# Designing a nanobody against ribosomal protein L44e

The target is 50S ribosomal protein L44e from the Asgard group.

Target sequence: MAGSKKTCSITGCDKPSKRSFSAPRINPSVNKVGLTVEDSRQRKTYLCREHWKQVKKAYKKARAPERMRWGP

Starting nanobody, numbered sequentially along the chain: QVQLQESGGGLVQPGGSLRLSCAASGFTVSTAYLSWVRQAPGEGREWVSDIDPILEGEYYADSVKGRFTIARDNVKNTLYLLMDSLKSDDTAVYYCARIEFYDGGHGRAAYWGQGTQVTVSS

Backbone model:
Amino acid sequence: MAGSKKTCSITGCDKPSKRSFSAPRINPSVNKVGLTVEDSRQRKTYLCREHWKQVKKAYKKARAPERMRWGP
Amino acid sequence: QVQLQESGGGLVQPGGSLRLSCAASGFTVSTAYLSWVRQAPGEGREWVSDIDPILEGEYYADSVKGRFTIARDNVKNTLYLLMDSLKSDDTAVYYCARIEFYDGGHGRAAYWGQGTQVTVSS
């Protein structure tokens, strides 16, 4: 644990992570914006500030409060 | 296992206040995506507010902004909806729901409580 810094999980990005997320909850939104997670088998996805900003927009759209109108 | 139970509804005058509670069991509210949804008589369900652990924020429908506040108590494992400046249009059964994410990141209200009635008499 000690001695390593977390970096952004996006392929080709070497920036420090701003946030971490459960991979199943966030990876679909990462993919929607055309980004690729370096190792998608990991339980966590780490995003730098810039990538989180992009992914956040897609995540906001994907969270769909109108789903609650489905009811049974 | 997962259960949600709403309480705190009642009859209130216009301009009044209420606090709704949603007691959760089978999961920890602090990491869950939780929503309040209401259904007025003869109407469809209307999203009211949610608290989103991914966005780390609280969100409100335009009809309730500035009047309602969503909050959590992690010790009691309970979600709240603080309602101020109530209007007759707020009369509804209020439900809390836990949102799960599926294909393509779409969220669904997978778990619901049984609801609590709020009536604003005018």

Every structure and binding effect here is inferred by computation rather than observed in an experiment.

## The CDR2 loop

Does changing the binder's L to G at position 55 and G to N at position 107 favour or disfavour binding?

Prediction: It strongly disfavours binding. In the starting design, which remains the parent, L55 rests against target W52, K56, Y59, K60 and R63. Losing that side chain may be costly, but the mutant cannot be placed reliably.

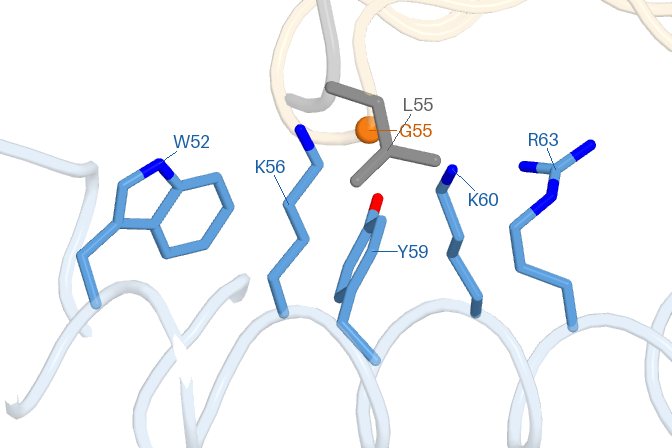
L to G at position 55 near target W52, K56, Y59, K60 and R63, with the old side chain gray, the new orange and the target blue. Each close-up shows one of several predicted models, with close polar atoms joined by dashes; the text follows the consensus of the predictions, so the two can differ.

## CDR3 and the target's tail

Are Y to F at position 33 and A to F at position 109 likely to strengthen binding?

Prediction: Yes, greatly, and this mutant becomes the parent. Binder F33 still touches target R63 but loses its hydrogen bond. Where A109 made no lasting contact, F109 meets target M68 and W70 and forms backbone hydrogen bonds with R69 and G71. This greasy patch plausibly suits a ring, though either change could contribute.

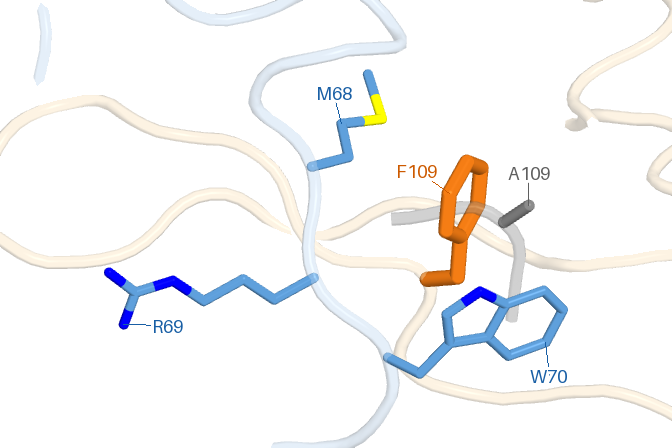
A to F at position 109, beside target M68, R69 and W70.

Do T to S at position 28 and F to I at position 109 make the association less stable?

Prediction: Yes, stability falls. Position 28 stays off the interface. Binder I109 keeps target W70 but loses M68 and the backbone bonds, suggesting that hydrophobicity alone is insufficient.

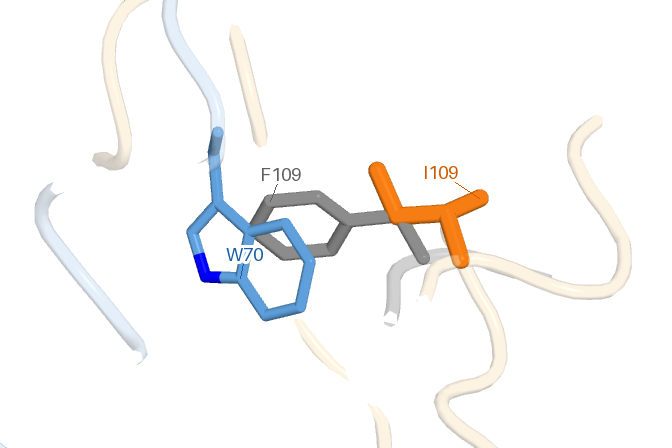
F to I at position 109 near target W70, with the parent overlaid on the mutant's pose.

Do Y to L at position 59 and G to M at position 107 improve complementarity?

Prediction: Yes, binding improves, and both changes join the parent. Binder position 59 touches target R63 either way. M107 trades glycine's backbone bonds to target A62 and R69 for packing against R63 and M68, perhaps burying more surface.

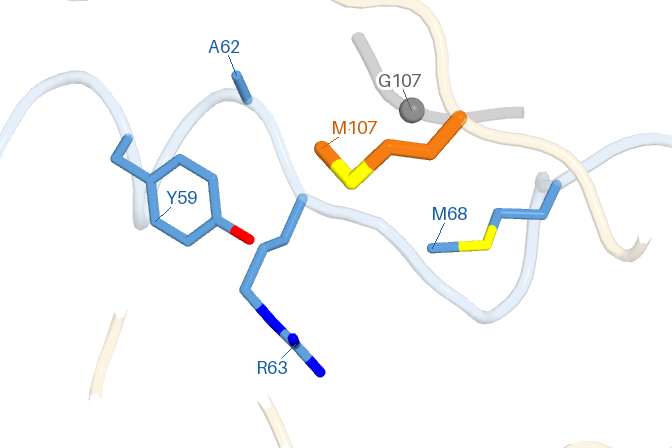
G to M at position 107, among target Y59, A62, R63 and M68.

How do H to Y at position 106 and M to G at position 107 affect binding?

Prediction: They strongly disfavour it. Neither residue at 106 holds a contact. Glycine regains a backbone bond to target R69 but gives up R63 and M68, so methionine's packing probably matters.

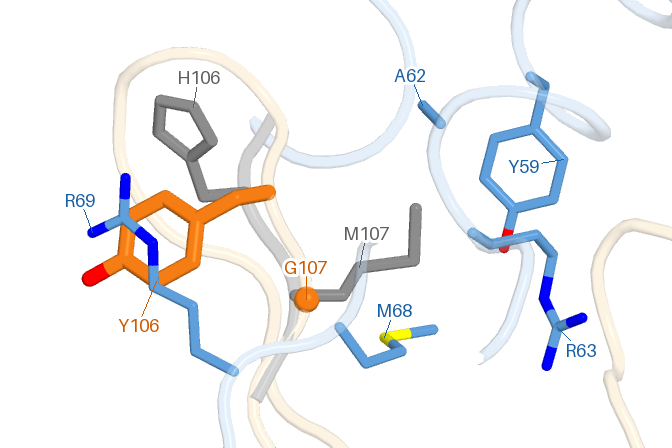
M to G at position 107 and H to Y at position 106, near target R63, M68 and R69.

Are Y to I at position 102 and F to Q at position 109 likely to tighten binding?

Prediction: No, they probably weaken it greatly. The parent's Y102 leans on target P72, and its F109 on M68 and W70. Removing both rings may release the tail, though no dependable structure emerges.

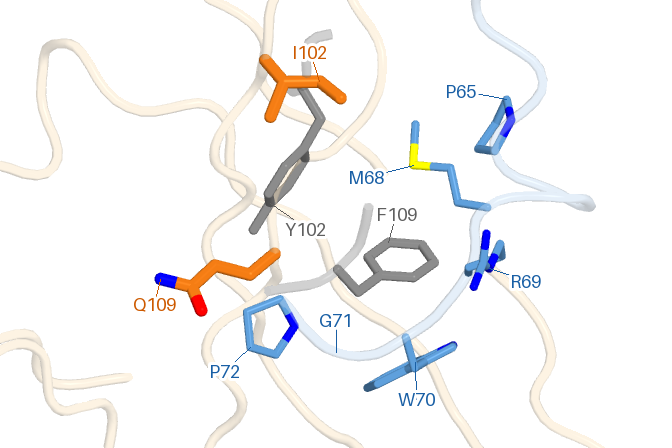
F to Q at position 109 and Y to I at position 102, laid onto the parent's pose near target M68, W70 and P72.

Do M to L at position 107 and R to N at position 108 destabilize the complex?

Prediction: Yes, severely. The binder shifts, and L107 keeps target M68 but loses R63. Despite the nearby positive charge of target R69, binder R108 hydrogen-bonds to the backbone of G71 and P72. Asparagine loses those bonds, perhaps for lack of reach.

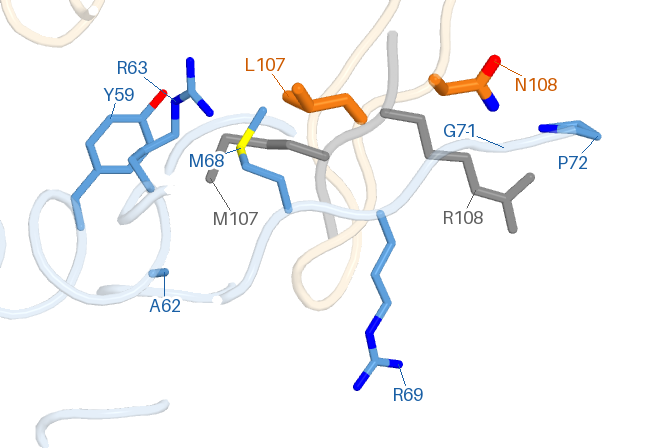
M to L at position 107 and R to N at position 108, near target M68, R69, G71 and P72.

## CDR2 and CDR3 across the helix and tail

Do I to M at position 54 and F to Q at position 109 improve the fit?

Prediction: No, binding is far worse. The parent's I54 nestles among target F21, R25, W52 and Y59. Flexible methionine may fit there poorly, and polar glutamine may not suit the tail, but the mutant's placement is uncertain.

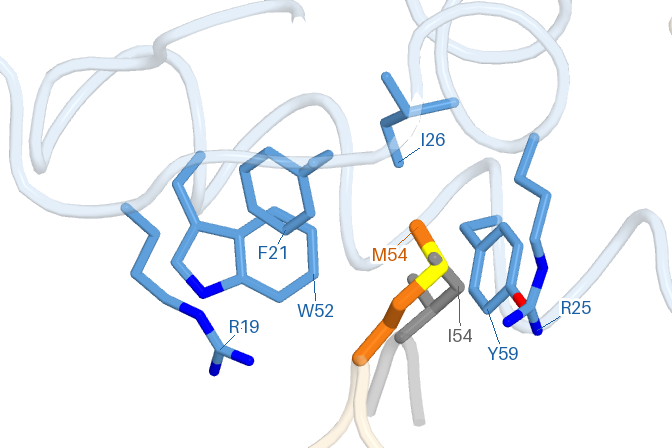
I to M at position 54, among target F21, R25, W52 and Y59.

Do L to Q at position 55 and E to D at position 56 help or hinder binding?

Prediction: They hinder it greatly. In a shifted pose, Q55 merely grazes target S20, abandoning leucine's contacts with K56, Y59 and K60. The shorter D56 has a backbone hydrogen bond to target R19 in place of a salt bridge.

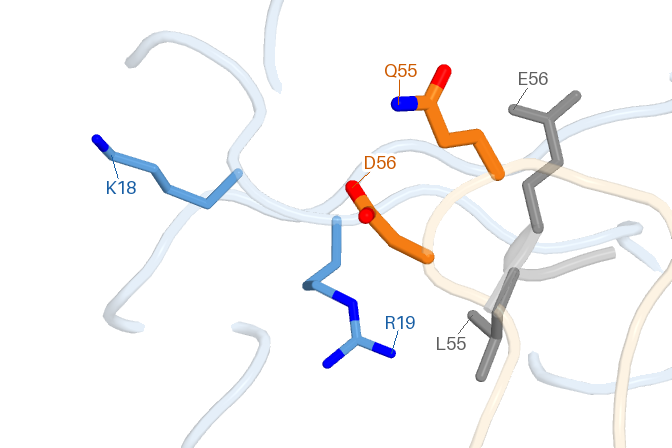
L to Q at position 55 and E to D at position 56 near target K18 and R19, with the parent overlaid on the mutant's pose.

Are L to D at position 55 and F to Y at position 101 likely to strengthen binding?

Prediction: No, expect much weaker binding. Aspartate puts charge where leucine meets the target helix, and tyrosine adds a hydroxyl to a ring touching target R25 and Y59. Without a trustworthy pose, either could be responsible.

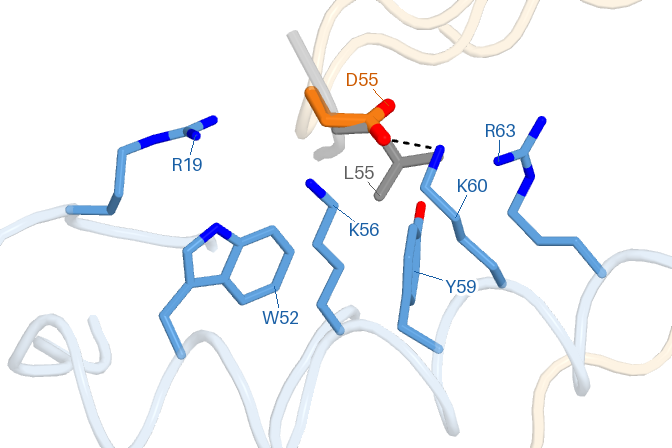
L to D at position 55, near target W52, K56, Y59 and K60.

Do T to D at position 31 and F to V at position 109 make the association less stable?

Prediction: Yes, far less stable. Binder D31 gains a backbone hydrogen bond to target R25, but V109 retains only W70. Binder R108 also loses its bonds to the tail, suggesting that the ring helps position its neighbours.

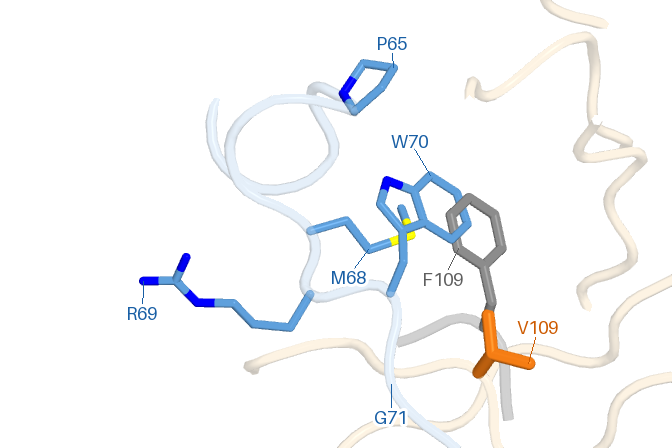
F to V at position 109, beside target M68, R69, W70 and G71.

Do M to Y at position 107 and F to Y at position 109 improve complementarity?

Prediction: No, binding worsens. Y107 gains target R25, Y59, A62 and R69 but leaves M68, while Y109 keeps its packing and loses the bond to target G71. The gains apparently fail to offset this and losses elsewhere.

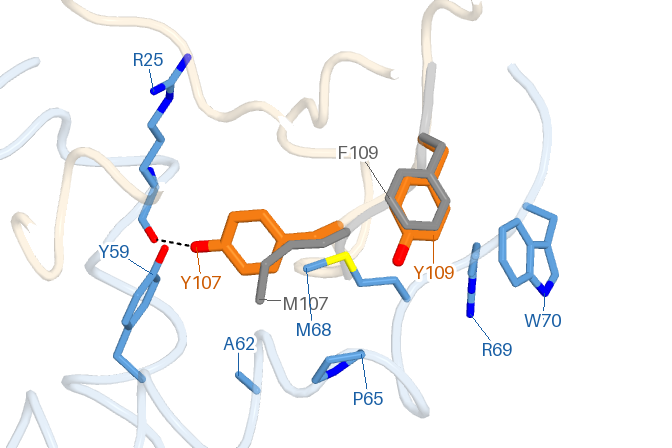
M to Y at position 107 and F to Y at position 109, near target R25, Y59, M68 and W70.

Do M to G at position 107 and F to A at position 109 favour or disfavour binding?

Prediction: They strongly disfavour it. Both small residues bond to the backbone of target R69, but the side-chain packing against R63, M68 and W70 disappears. Backbone bonds seem a poor substitute.

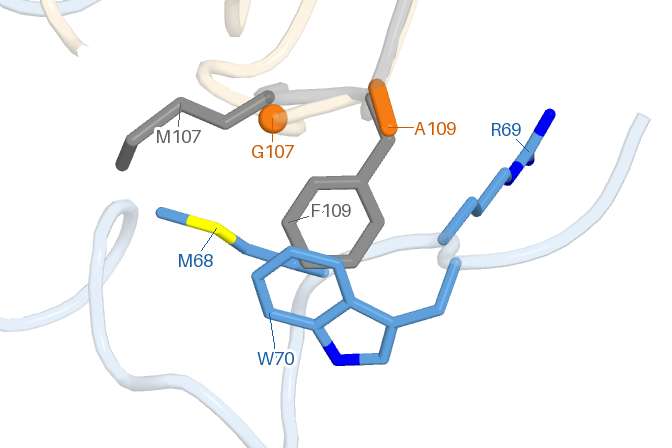
F to A at position 109 and M to G at position 107 near target M68, R69 and W70, with the parent overlaid on the mutant's pose.

Are D to Y at position 52 and M to F at position 107 likely to tighten binding?

Prediction: No, it probably weakens sharply. Binder D52 hydrogen-bonds to target Y59 and forms a salt bridge with R63. Tyrosine removes that charge, and the added rings may crowd the helix, although the mutant's geometry is unresolved.

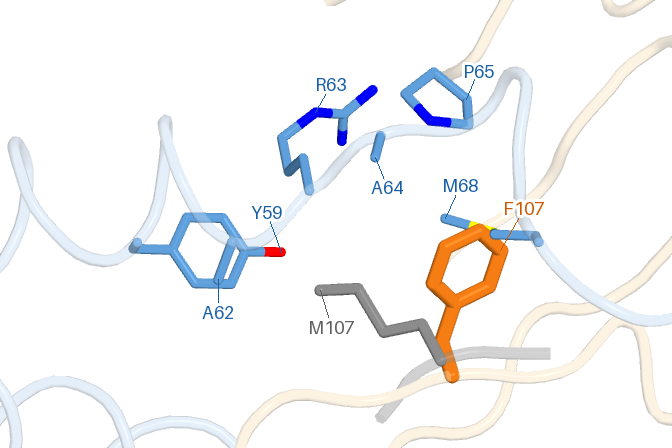
M to F at position 107, laid onto the parent's pose near target Y59, R63 and M68.

Do P to D at position 53 and F to S at position 109 destabilize the complex?

Prediction: Yes, stability drops. S109 lets go of the tail and the binder moves. Its D53 and D52 form new salt bridges with target R25, which may cushion the loss.

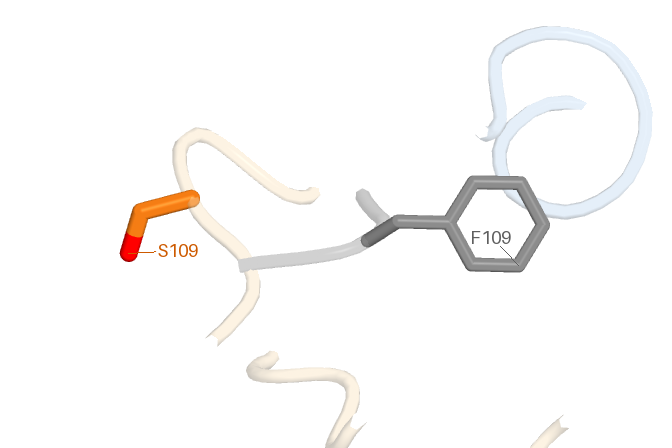
F to S at position 109, with the parent overlaid on the mutant's pose and no target residue close enough to draw.

Do D to N at position 52 and F to Y at position 101 improve the fit?

Prediction: No, binding is much worse. Asparagine resembles aspartate but lacks the charge to pair with target R63. The extra hydroxyl at 101 could also hurt, and no reliable structure settles the matter.

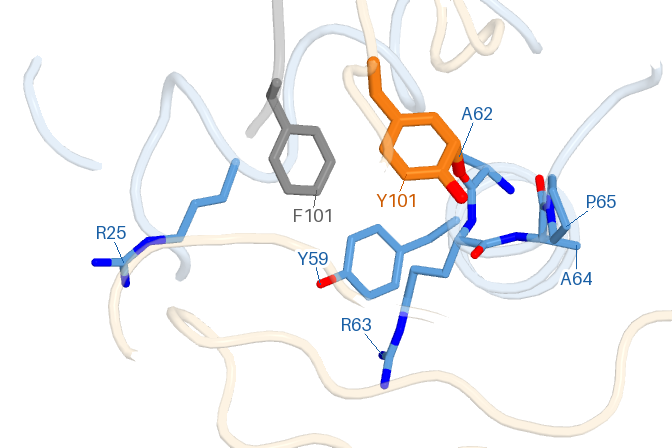
F to Y at position 101, near target R25, Y59 and R63.

How do F to L at position 101 and F to R at position 109 affect binding?

Prediction: They heavily disfavour it. The binder repositions, L101 exchanges target R25 and Y59 for R63, and R109 finds no stable partner. A charged side chain probably suits the M68 and W70 patch poorly.

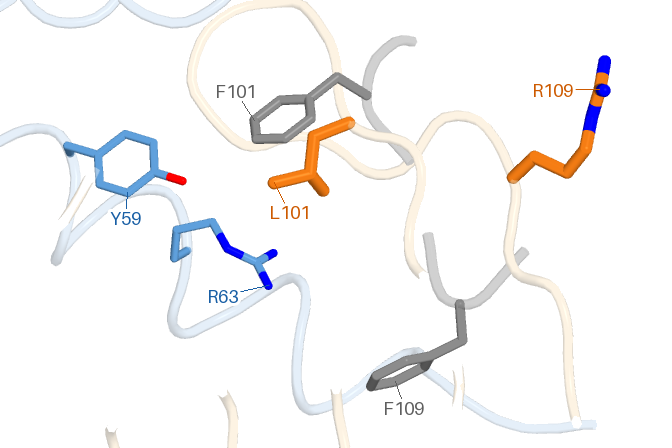
F to R at position 109 and F to L at position 101 near target Y59 and R63, with the parent overlaid on the mutant's pose.

Are E to R at position 56 and L to Y at position 59 likely to strengthen binding?

Prediction: Yes, likely, and both are kept. R56 still touches target R19, but like charges replace the salt bridge, while binder Y59 meets target R63 as leucine does. These contacts do not explain the gain. New packing elsewhere may help, with binder F33 reaching target R63 and M68, and M107 reaching A62.

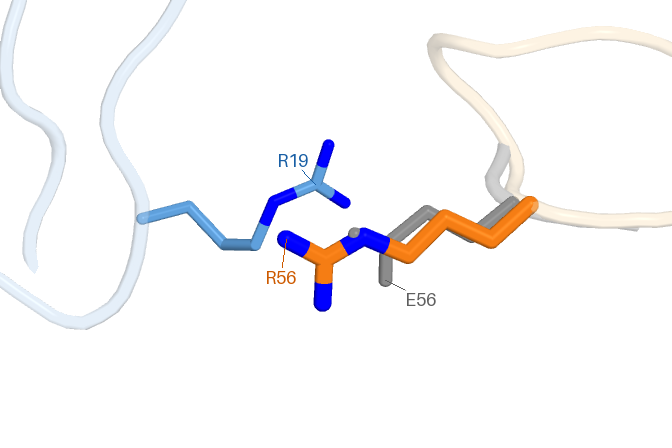
E to R at position 56, beside target R19.

## The whole interface

This last mutant is the best design, predicted to bind far better than the start. It carries Y to F at position 33, E to R at position 56, G to M at position 107 and A to F at position 109. Position 59 is tyrosine again.

Final sequence: QVQLQESGGGLVQPGGSLRLSCAASGFTVSTAFLSWVRQAPGEGREWVSDIDPILRGEYYADSVKGRFTIARDNVKNTLYLLMDSLKSDDTAVYYCARIEFYDGGHMRFAYWGQGTQVTVSS

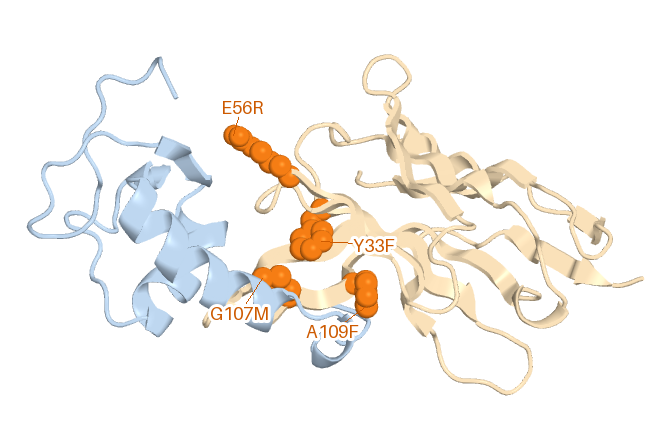
The final complex, with the target pale blue, the binder pale orange and side chains that differ from the start as orange spheres.

Because the changes come in pairs, each position's preference is an inference. At the target's tail, the predictions favour phenylalanine at binder position 109, against M68 and W70, supported by a long, hydrogen-bonding R108 and the ring of Y102. They favour flexible methionine at 107, spanning the helix and tail.

Along the helix, they favour keeping the binder's hydrophobic I54, L55 and F101, with acidic D52 facing target R63. The salt bridge from position 56 appears dispensable. The changes to avoid are replacing F109, shrinking 107 to glycine, making 55 tiny or polar, and removing the charge at 52.